Antibody substitutions against the bacterial UPF0401 protein YkfF

The antibody Fv covers a short helix of YkfF, the loops on either side of it, part of the following strand and two further loops. No laboratory measurement is involved: every structure and every effect here is computed.

Target sequence: MTQSVLLPPGPFTRRQAQAVTTTYSNITLEDDQGSHFRLVVRDTEGRMVWRAWNFEPDAGEGLNRYIRTSGIRTDTATR

Starting antibody: VH: EVQLVQSGAEVKKPGESLRISCKGSGYNFTGGEIEWVRQMPGKGLEWMGDIETEYLPTNYSPSFQGHVTISADKSISTAYLQWSSLKASDTAMYYCARLYVRSNLYDQYWGQGTLVTVSS VL: DIVMTQTPLSLPVTPGEPASISCKSSQSLFDSKQNKNVVTWYLQKPGQSPQLLIYWASNRASGVPDRFSGSGSGTDFTLKISRVEAEDVGVYYCQNDLSLHPTFGQGTKLEIK

Backbone model:
């Protein structure tokens, strides 16, 4: 079993975002403008429940709350 | 034309500090990430970490976490790799690379390398 | 971290002949969100910086001759050179470009015999 894949508490890099979106099926990278992009968390019905831009001062802290509580893994830890 | 120009070769002794630089030109420096790659003499490539150049978050390989510091000064379009206390095992060529990726674009440029020699 | 294993480590080739380099990853490098295998190939010519050859397993970088091709999926990837030229000598690296901490293969030294 792998532990949660989390972001740094503030802004985050594209590789950090990619690690999250690869791990969780309900978290996507959206509105990609190159240096600015956001991660969006959706529930099982597809509704947006959270979002944050990569540059926000508390972006990772906010996203991590939803990753821990609502993240849906795309794969099991040993695959 | 996109260029990454690294600072010159360094000869240092164990225990000394060092900061090497990577200056970008010909593109929007705050667009994308600067990565650092180590190549020990006669060895392969090792990814060390990266920094997003506008807001400065860093991401380190576990092998280098706590051993180096990656930083940037966007006002002069420059990224840095820094040691507080060099070891002989830090002797290597160090490359910076600019990476800019979107869904249909993969854009990458490399610096010329900085040779760091650490010997007593 | 994802381990990238290259074979062979040394590849002597006669000019004009094909060459093939294998790269295997310890975990899948397929990104279902982008529908891409996130594998990158580099050439480092003697005395030079690495240069990008192939990204996303099969896309040639700008300026890379069409004798270079990449293929593969999941955990198995291949770089092929259809007709080796003298200027192709150097060390070839594959890279896991998917994970939080990208990793390189050991390198394959291509030499003219």
């Amino acid at each position: 079993m792998t532990q949660s894949v989390l972001l740094p508490p503030g802004p985050f890099t594209r590789r950090q975002a990619q690690a999250v979106t690869t791990t969780y099926s309900n978290i996507t990278l959206e509105d990609d403008q190159g240096s600015h992009f956001r991660l969006v968390v959706r529930d099982t019905e597809g509704r947006m429940v959270w979002r944050a831009w990569n540059f926000e001062p508390d972006a990772g802290e906010g996203l991590n709350r939803y990753i821990r509580t609502s993240g849906i893994r795309t794969d099991t830890a040993t695959r | 034309e996109v260029q990454l120009v690294q600072s010159g070769a360094e000869v240092k002794k164990p225990g000394e500090s060092l900061r090497i630089s990577c200056k970008g030109s010909g593109y929007n420096f705050t667009g994308g990430e600067i990565e650092w790659v180590r190549q020990m003499p006669g060895k392969g490539l090792e990814w060390m970490g990266d920094i997003e150049t506008e807001y400065l978050p860093t991401n380190y390989s576990p092998s280098f976490q706590g051993h180096v510091t990656i930083s940037a000064d966007k006002s002069i379009s420059t990224a840095y790799l820094q040691w507080s206390s060099l070891k002989a095992s830090d002797t290597a060529m160090y490359y910076c690379a600019r990476l800019y990726v979107r869904s249909n674009l993969y854009d990458q440029y490399w610096g010329q390398g900085t040779l760091v020699t650490v010997s007593s | 971290d994802i381990v990238m294993t290259q074979t062979p480590l040394s590849l002597p080739v006669t000019p004009g002949e094909p060459a093939s380099i294998s790269c295997k990853s310890s975990q899948s490098l397929f990104d279902s969100k982008q529908n891409k295998n996130v594998v990158t190939w580099y050439l480092q010519k003697p005395g030079q910086s690495p240069q990008l050859l192939i990204y996303w397993a099969s896309n040639r970088a700008s300026g890379v001759p069409d004798r270079f091709s990449g293929s593969g999926s999941g955990t198995d990837f291949t770089l092929k050179i259809s007709r080796v030229e003298a200027e192709d000598v150097g060390v070839y690296y594959c890279q896991n470009d998917l994970s939080l901490h990208p990793t390189f293969g050991q390198g394959t030294k291509l030499e003219i015999k």

Numbering is sequential along each chain rather than by an antibody convention. At the start, target Arg15 in the helix forms salt bridges with heavy Glu35, heavy Asp50 and light Asp97. CDR-H2 lies along target Pro11 to Thr13 and reaches His36 and Phe55, while CDR-H3 meets target Arg14 and Gly34. CDR-L3 follows the helix, and light Lys33 hydrogen-bonds to the backbone of target Thr21, Tyr24 and Ile27. Each mutant is compared with the parent sequence, the best design up to that point.

When light Ser99 to Lys is introduced into the parent sequence, predicted binding is greatly weakened. This CDR-L3 serine only grazes target Arg15 and Gln18, and the mutant has no reliable pose. A long, positive side chain may crowd or repel the arginine. The serine stays.

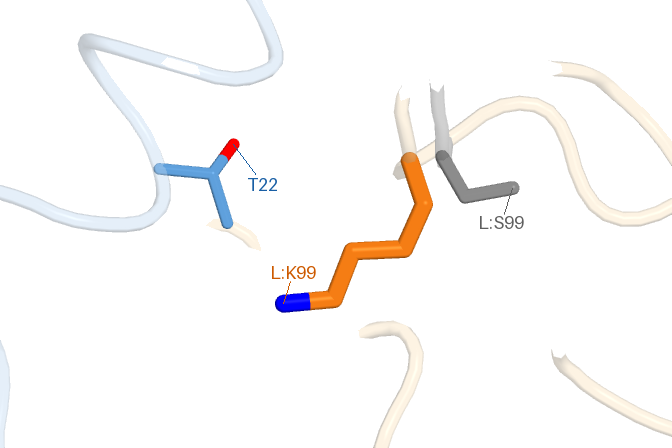
Light Ser99 to Lys near target Thr22, with the old side chain gray, the new one orange and the target blue. In every panel, a dashed line is a polar contact in that particular model; the text follows the consensus of the predictions, so the two can differ.

Versus the parent sequence, a mutant with heavy Glu54 to Asn, Tyr55 to Asp and Ser103 to Ala is predicted to bind far worse. In CDR-H2, Glu54 and Tyr55 both hydrogen-bond to target His36, and the tyrosine rests on target Pro11 and Phe55. Ser103 in CDR-H3 just brushes target Asp32. The mutant cannot be placed confidently. Aspartate may suit the nonpolar patch poorly, but the three effects are inseparable, and none is kept.

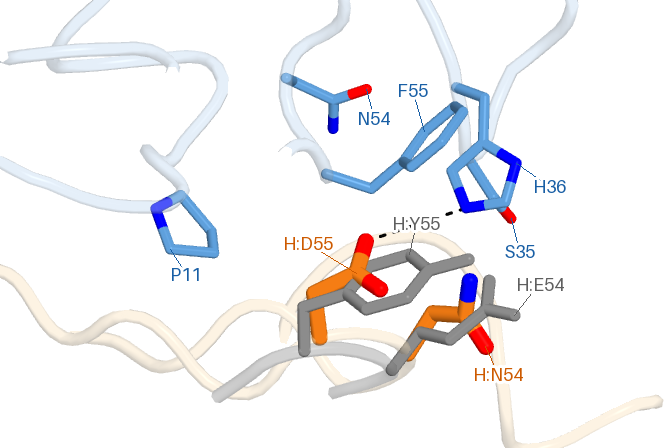
Heavy Tyr55 to Asp and Glu54 to Asn, with target Pro11, Ser35, His36, Asn54 and Phe55.

When heavy Thr58 to Pro is modeled, the complex is strongly destabilized. The backbone of this CDR-H2 threonine hydrogen-bonds to target Gln16, whereas the mutant finds no dependable pose. Proline lacks an amide hydrogen and restricts the backbone, either of which could disrupt that bond. Threonine remains.

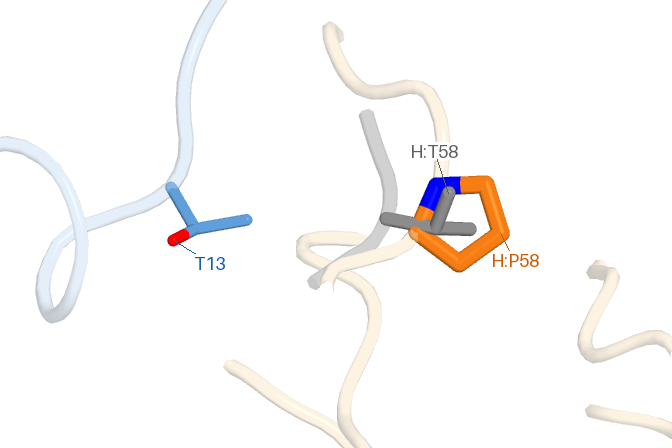
Heavy Thr58 to Pro near target Thr13, laid onto the parent's pose.

Combining heavy Asp50 to Arg, heavy Thr58 to Pro and light Ser99 to Arg sharply weakens predicted binding. Again no pose is trustworthy. Asp50 in CDR-H2 pairs with target Arg15 and Ser99 sits beside it, so both arginines probably bring like charges together. The proline is already very damaging alone, however, so their cost is unknown. All three are dropped.

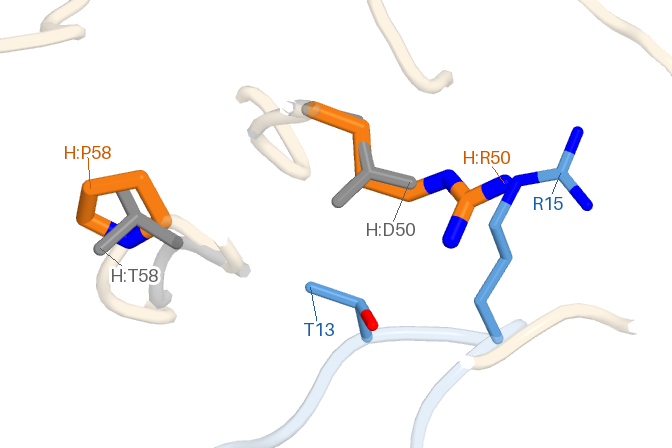
Heavy Asp50 to Arg and Thr58 to Pro, laid onto the parent's pose, with target Thr13 and Arg15.

For heavy Glu52 to Gln, heavy Arg102 to Gln and light Leu98 to His together, binding is likely about equal to the parent's. In CDR-H2, Gln52 loosens the contact with target Thr13, while Gln102 in CDR-H3 adds target Gln33 to Gly34 and heavy Val101 settles against target Arg14. In CDR-L3, His98 keeps target Thr22 but loses Gln18, as does the backbone of light Asp97. Gains and losses may cancel, and the parent stands.

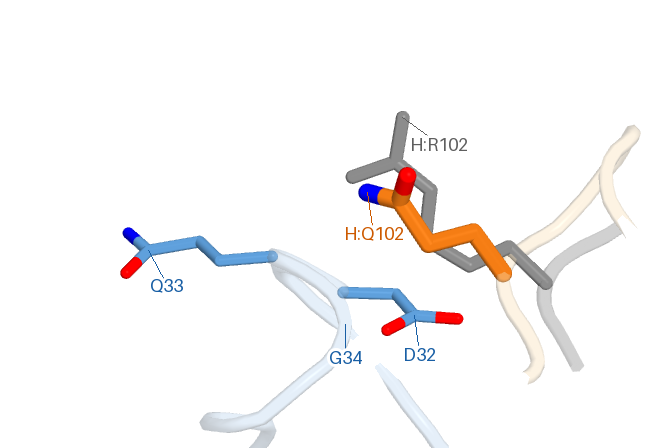
Heavy Arg102 to Gln beside target Asp32, Gln33 and Gly34.

With heavy Glu35 to Tyr introduced, predicted binding is weakened. At this CDR-H1 position, a hydrogen bond and packing replace the salt bridge to target Arg15. A few contacts appear elsewhere, but heavy Val101 loses its backbone hydrogen bond to target Arg14. A neutral ring seems a poor exchange for a complementary charge, and glutamate is retained.

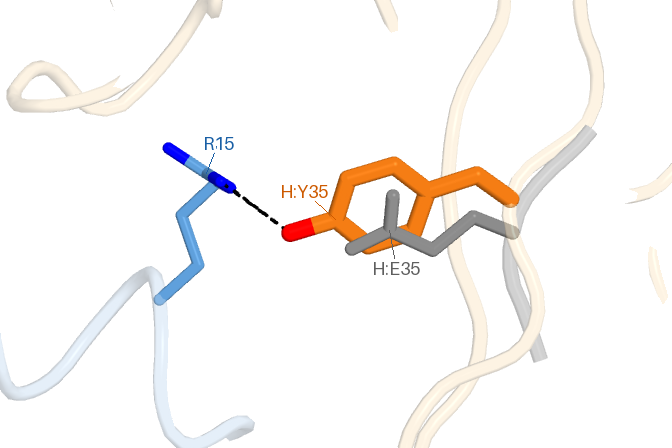
Heavy Glu35 to Tyr at target Arg15.

Against the parent sequence, heavy Gly31 to Glu is expected to bind better. Both residues merely skim target Ser35 from CDR-H1, so direct contact does not explain the gain. Elsewhere, heavy Val101 now packs against target Arg14 and light Asp31 against target Thr22, perhaps reflecting a small shift in fit. This mutant becomes the parent.

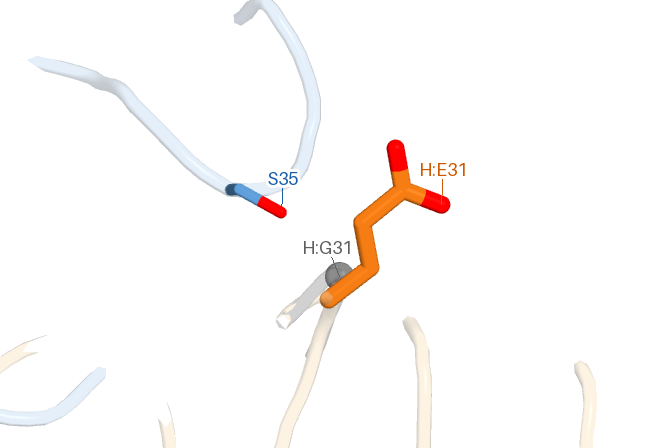
Heavy Gly31 to Glu near target Ser35.

Modeling light Leu100 to Phe destabilizes the complex. The CDR-L3 leucine lies against target Gln16 and Ala19, and the ring additionally reaches target Val5, Leu6 and Val20. The heavy chain gains some packing near target Ser35 and His36 but loses hydrogen bonds from its Glu33 to target Arg14 and its Glu54 to target His36, along with its Tyr55 contact to target Pro11. The extra bulk may push the antibody out of register. Leucine stays.

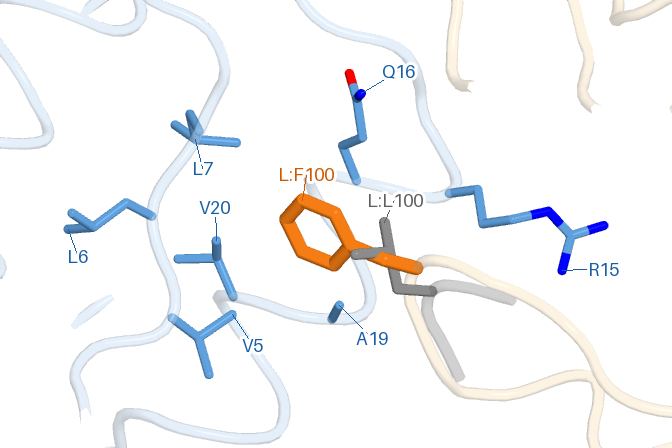
Light Leu100 to Phe among target Val5, Leu6, Leu7, Arg15, Gln16, Ala19 and Val20.

Heavy Arg102 to Lys strengthens predicted binding. Both side chains are positive and lie against target Gly34 from CDR-H3, so the contacts leave the improvement unexplained. Lysine joins the parent sequence.

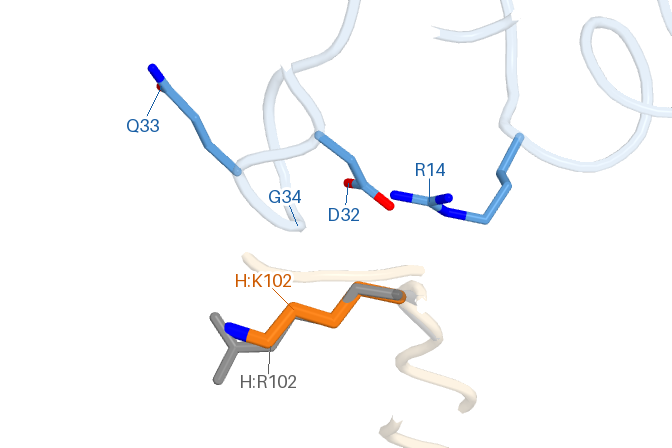
Heavy Arg102 to Lys with target Arg14, Asp32, Gln33 and Gly34.

For heavy Tyr55 to Pro, heavy Val101 to Pro and light Leu100 to Val together, binding is likely far worse than the parent's. Pro55 still meets target Pro11 and Phe55, but neighboring heavy Glu54 loses its hydrogen bond to target His36. Pro101 touches target Arg14 without valine's backbone hydrogen bond, and the shorter Val100 no longer reaches target Ala19. Any of these losses could contribute, and the set is discarded.

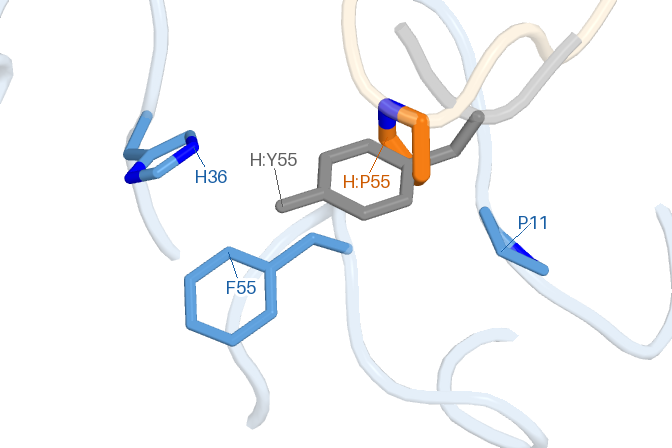
Heavy Tyr55 to Pro with target Pro11, His36 and Phe55.

Introducing heavy Tyr55 to Lys leaves predicted binding essentially unchanged. Lysine covers target Pro11 and Phe55 as tyrosine does, presumably with its hydrocarbon stem, and heavy Glu54 gains packing against target His36. An aromatic ring appears unnecessary here, but the parent is kept.

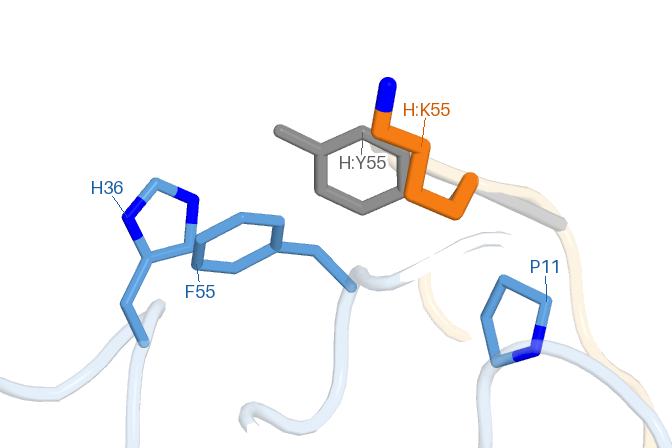
Heavy Tyr55 to Lys with target Pro11, His36 and Phe55.

Relative to the parent, a mutant with heavy Glu35 to Tyr, heavy Tyr55 to Leu and light Lys33 to Tyr is predicted to bind much worse. It has no convincing pose. Tyr35, already unfavorable alone, removes a salt bridge, and Leu55 alters the contact with target Pro11 and Phe55. In CDR-L1, tyrosine probably cannot match the hydrogen bonds that lysine makes to the backbone of target Thr21, Tyr24 and Ile27. The blame cannot be apportioned, and nothing carries forward.

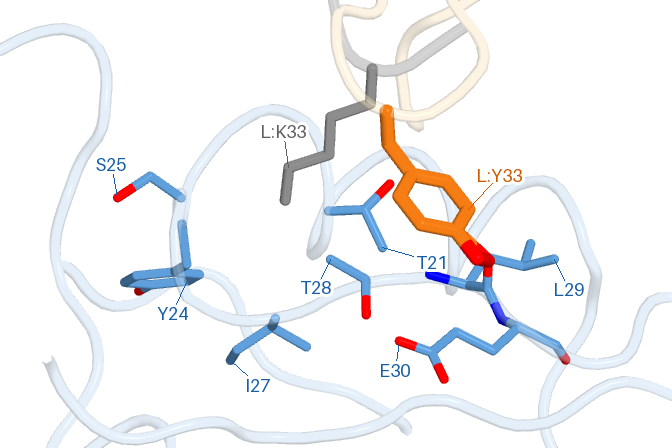
Light Lys33 to Tyr with target Thr21, Tyr24, Ser25 and Ile27 through Glu30.

When light Val38 to Tyr is modeled, the complex is about as stable as before. The CDR-L1 valine has no consistent target contact, whereas tyrosine reaches target Gln18. Light Asp97 meanwhile loses its backbone hydrogen bond to target Arg15, possibly offsetting the gain. The parent is unchanged.

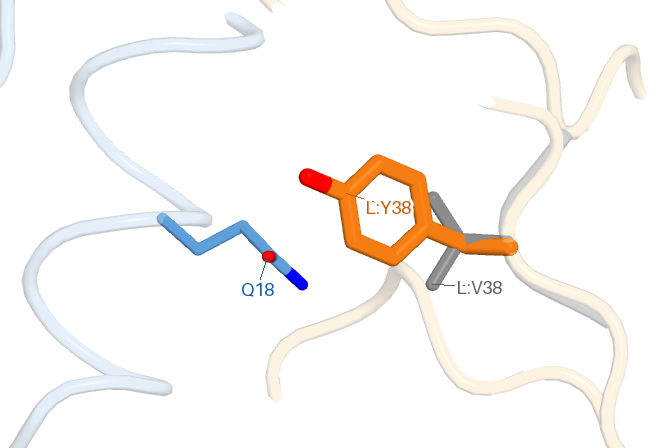
Light Val38 to Tyr beside target Gln18.

Light Ser32 to Pro leaves predicted binding about the same. Neither residue makes lasting contact from this CDR-L1 position, which may explain the tolerance. Light Gln34 gains a hydrogen bond to target Gln18, while heavy Glu33 loses one to the target Arg14 backbone. The substitution is not adopted.

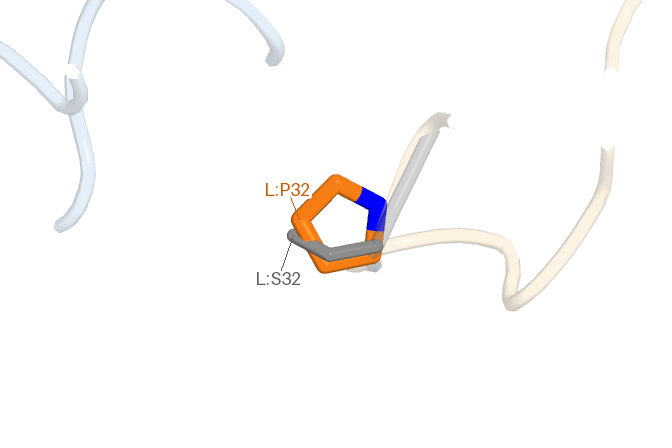
Light Ser32 to Pro, with no target residue near enough to draw.

For heavy Glu52 to Ala, heavy Tyr55 to Thr and light Val38 to Tyr together, binding is likely better than the parent's. Ala52 packs against target Thr13, which glutamate only grazes in this parent, and Thr55 maintains contact with target Pro11 and Phe55. Tyr38 again reaches target Gln18, and light Asp97 again loses its backbone bond to target Arg15. Heavy Glu54 gains packing with target His36, and framework heavy Trp47 with target Arg15. Since Tyr38 alone is neutral, the smaller CDR-H2 residues may let the loop sit closer, though neither is tested singly. All three are kept.

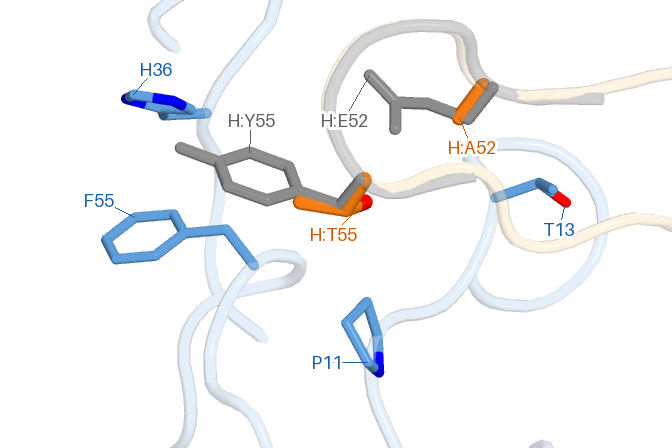
Heavy Tyr55 to Thr and Glu52 to Ala, with target Pro11, Thr13, His36 and Phe55.

This last mutant is the best overall, with a confidently modeled interface and far better predicted binding than the start. It carries heavy Gly31 to Glu, Glu52 to Ala, Tyr55 to Thr and Arg102 to Lys, plus light Val38 to Tyr.

Final antibody: VH: EVQLVQSGAEVKKPGESLRISCKGSGYNFTEGEIEWVRQMPGKGLEWMGDIATETLPTNYSPSFQGHVTISADKSISTAYLQWSSLKASDTAMYYCARLYVKSNLYDQYWGQGTLVTVSS VL: DIVMTQTPLSLPVTPGEPASISCKSSQSLFDSKQNKNYVTWYLQKPGQSPQLLIYWASNRASGVPDRFSGSGSGTDFTLKISRVEAEDVGVYYCQNDLSLHPTFGQGTKLEIK

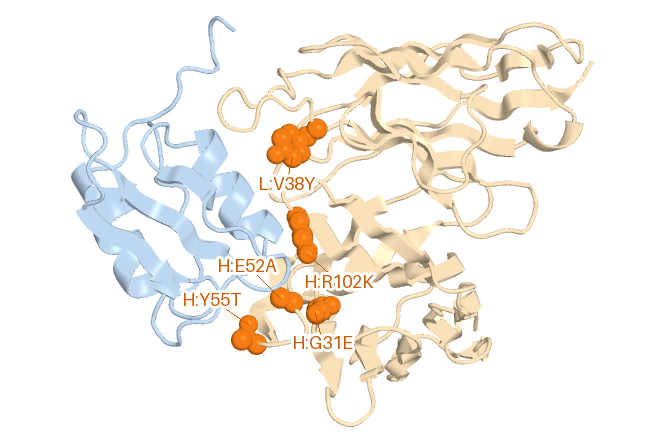
The final complex, with the target pale blue, the antibody pale orange and the substituted side chains as orange spheres.

The predictions favor an acidic pocket for target Arg15, formed by heavy Glu35, heavy Asp50 and light Asp97, with a small, uncharged residue at light 99. They favor preserving backbone hydrogen bonds from heavy Thr58 to target Gln16 and from heavy Val101 to target Arg14. The best design also retains heavy Glu54 at target His36 and light Lys33 against the target backbone, though neither is varied alone. Leucine suits light 100, over target Gln16 and Ala19, and glutamate at heavy 31 and lysine at heavy 102 each help. Heavy 55 can cover target Pro11 and Phe55 without a ring, and compact residues at heavy 52 and 55 do well alongside light Tyr38. The predictions argue against lysine at light 99, tyrosine at heavy 35, phenylalanine at light 100 and proline at heavy 58, and more tentatively against other positive charges near target Arg15 or proline at heavy 101.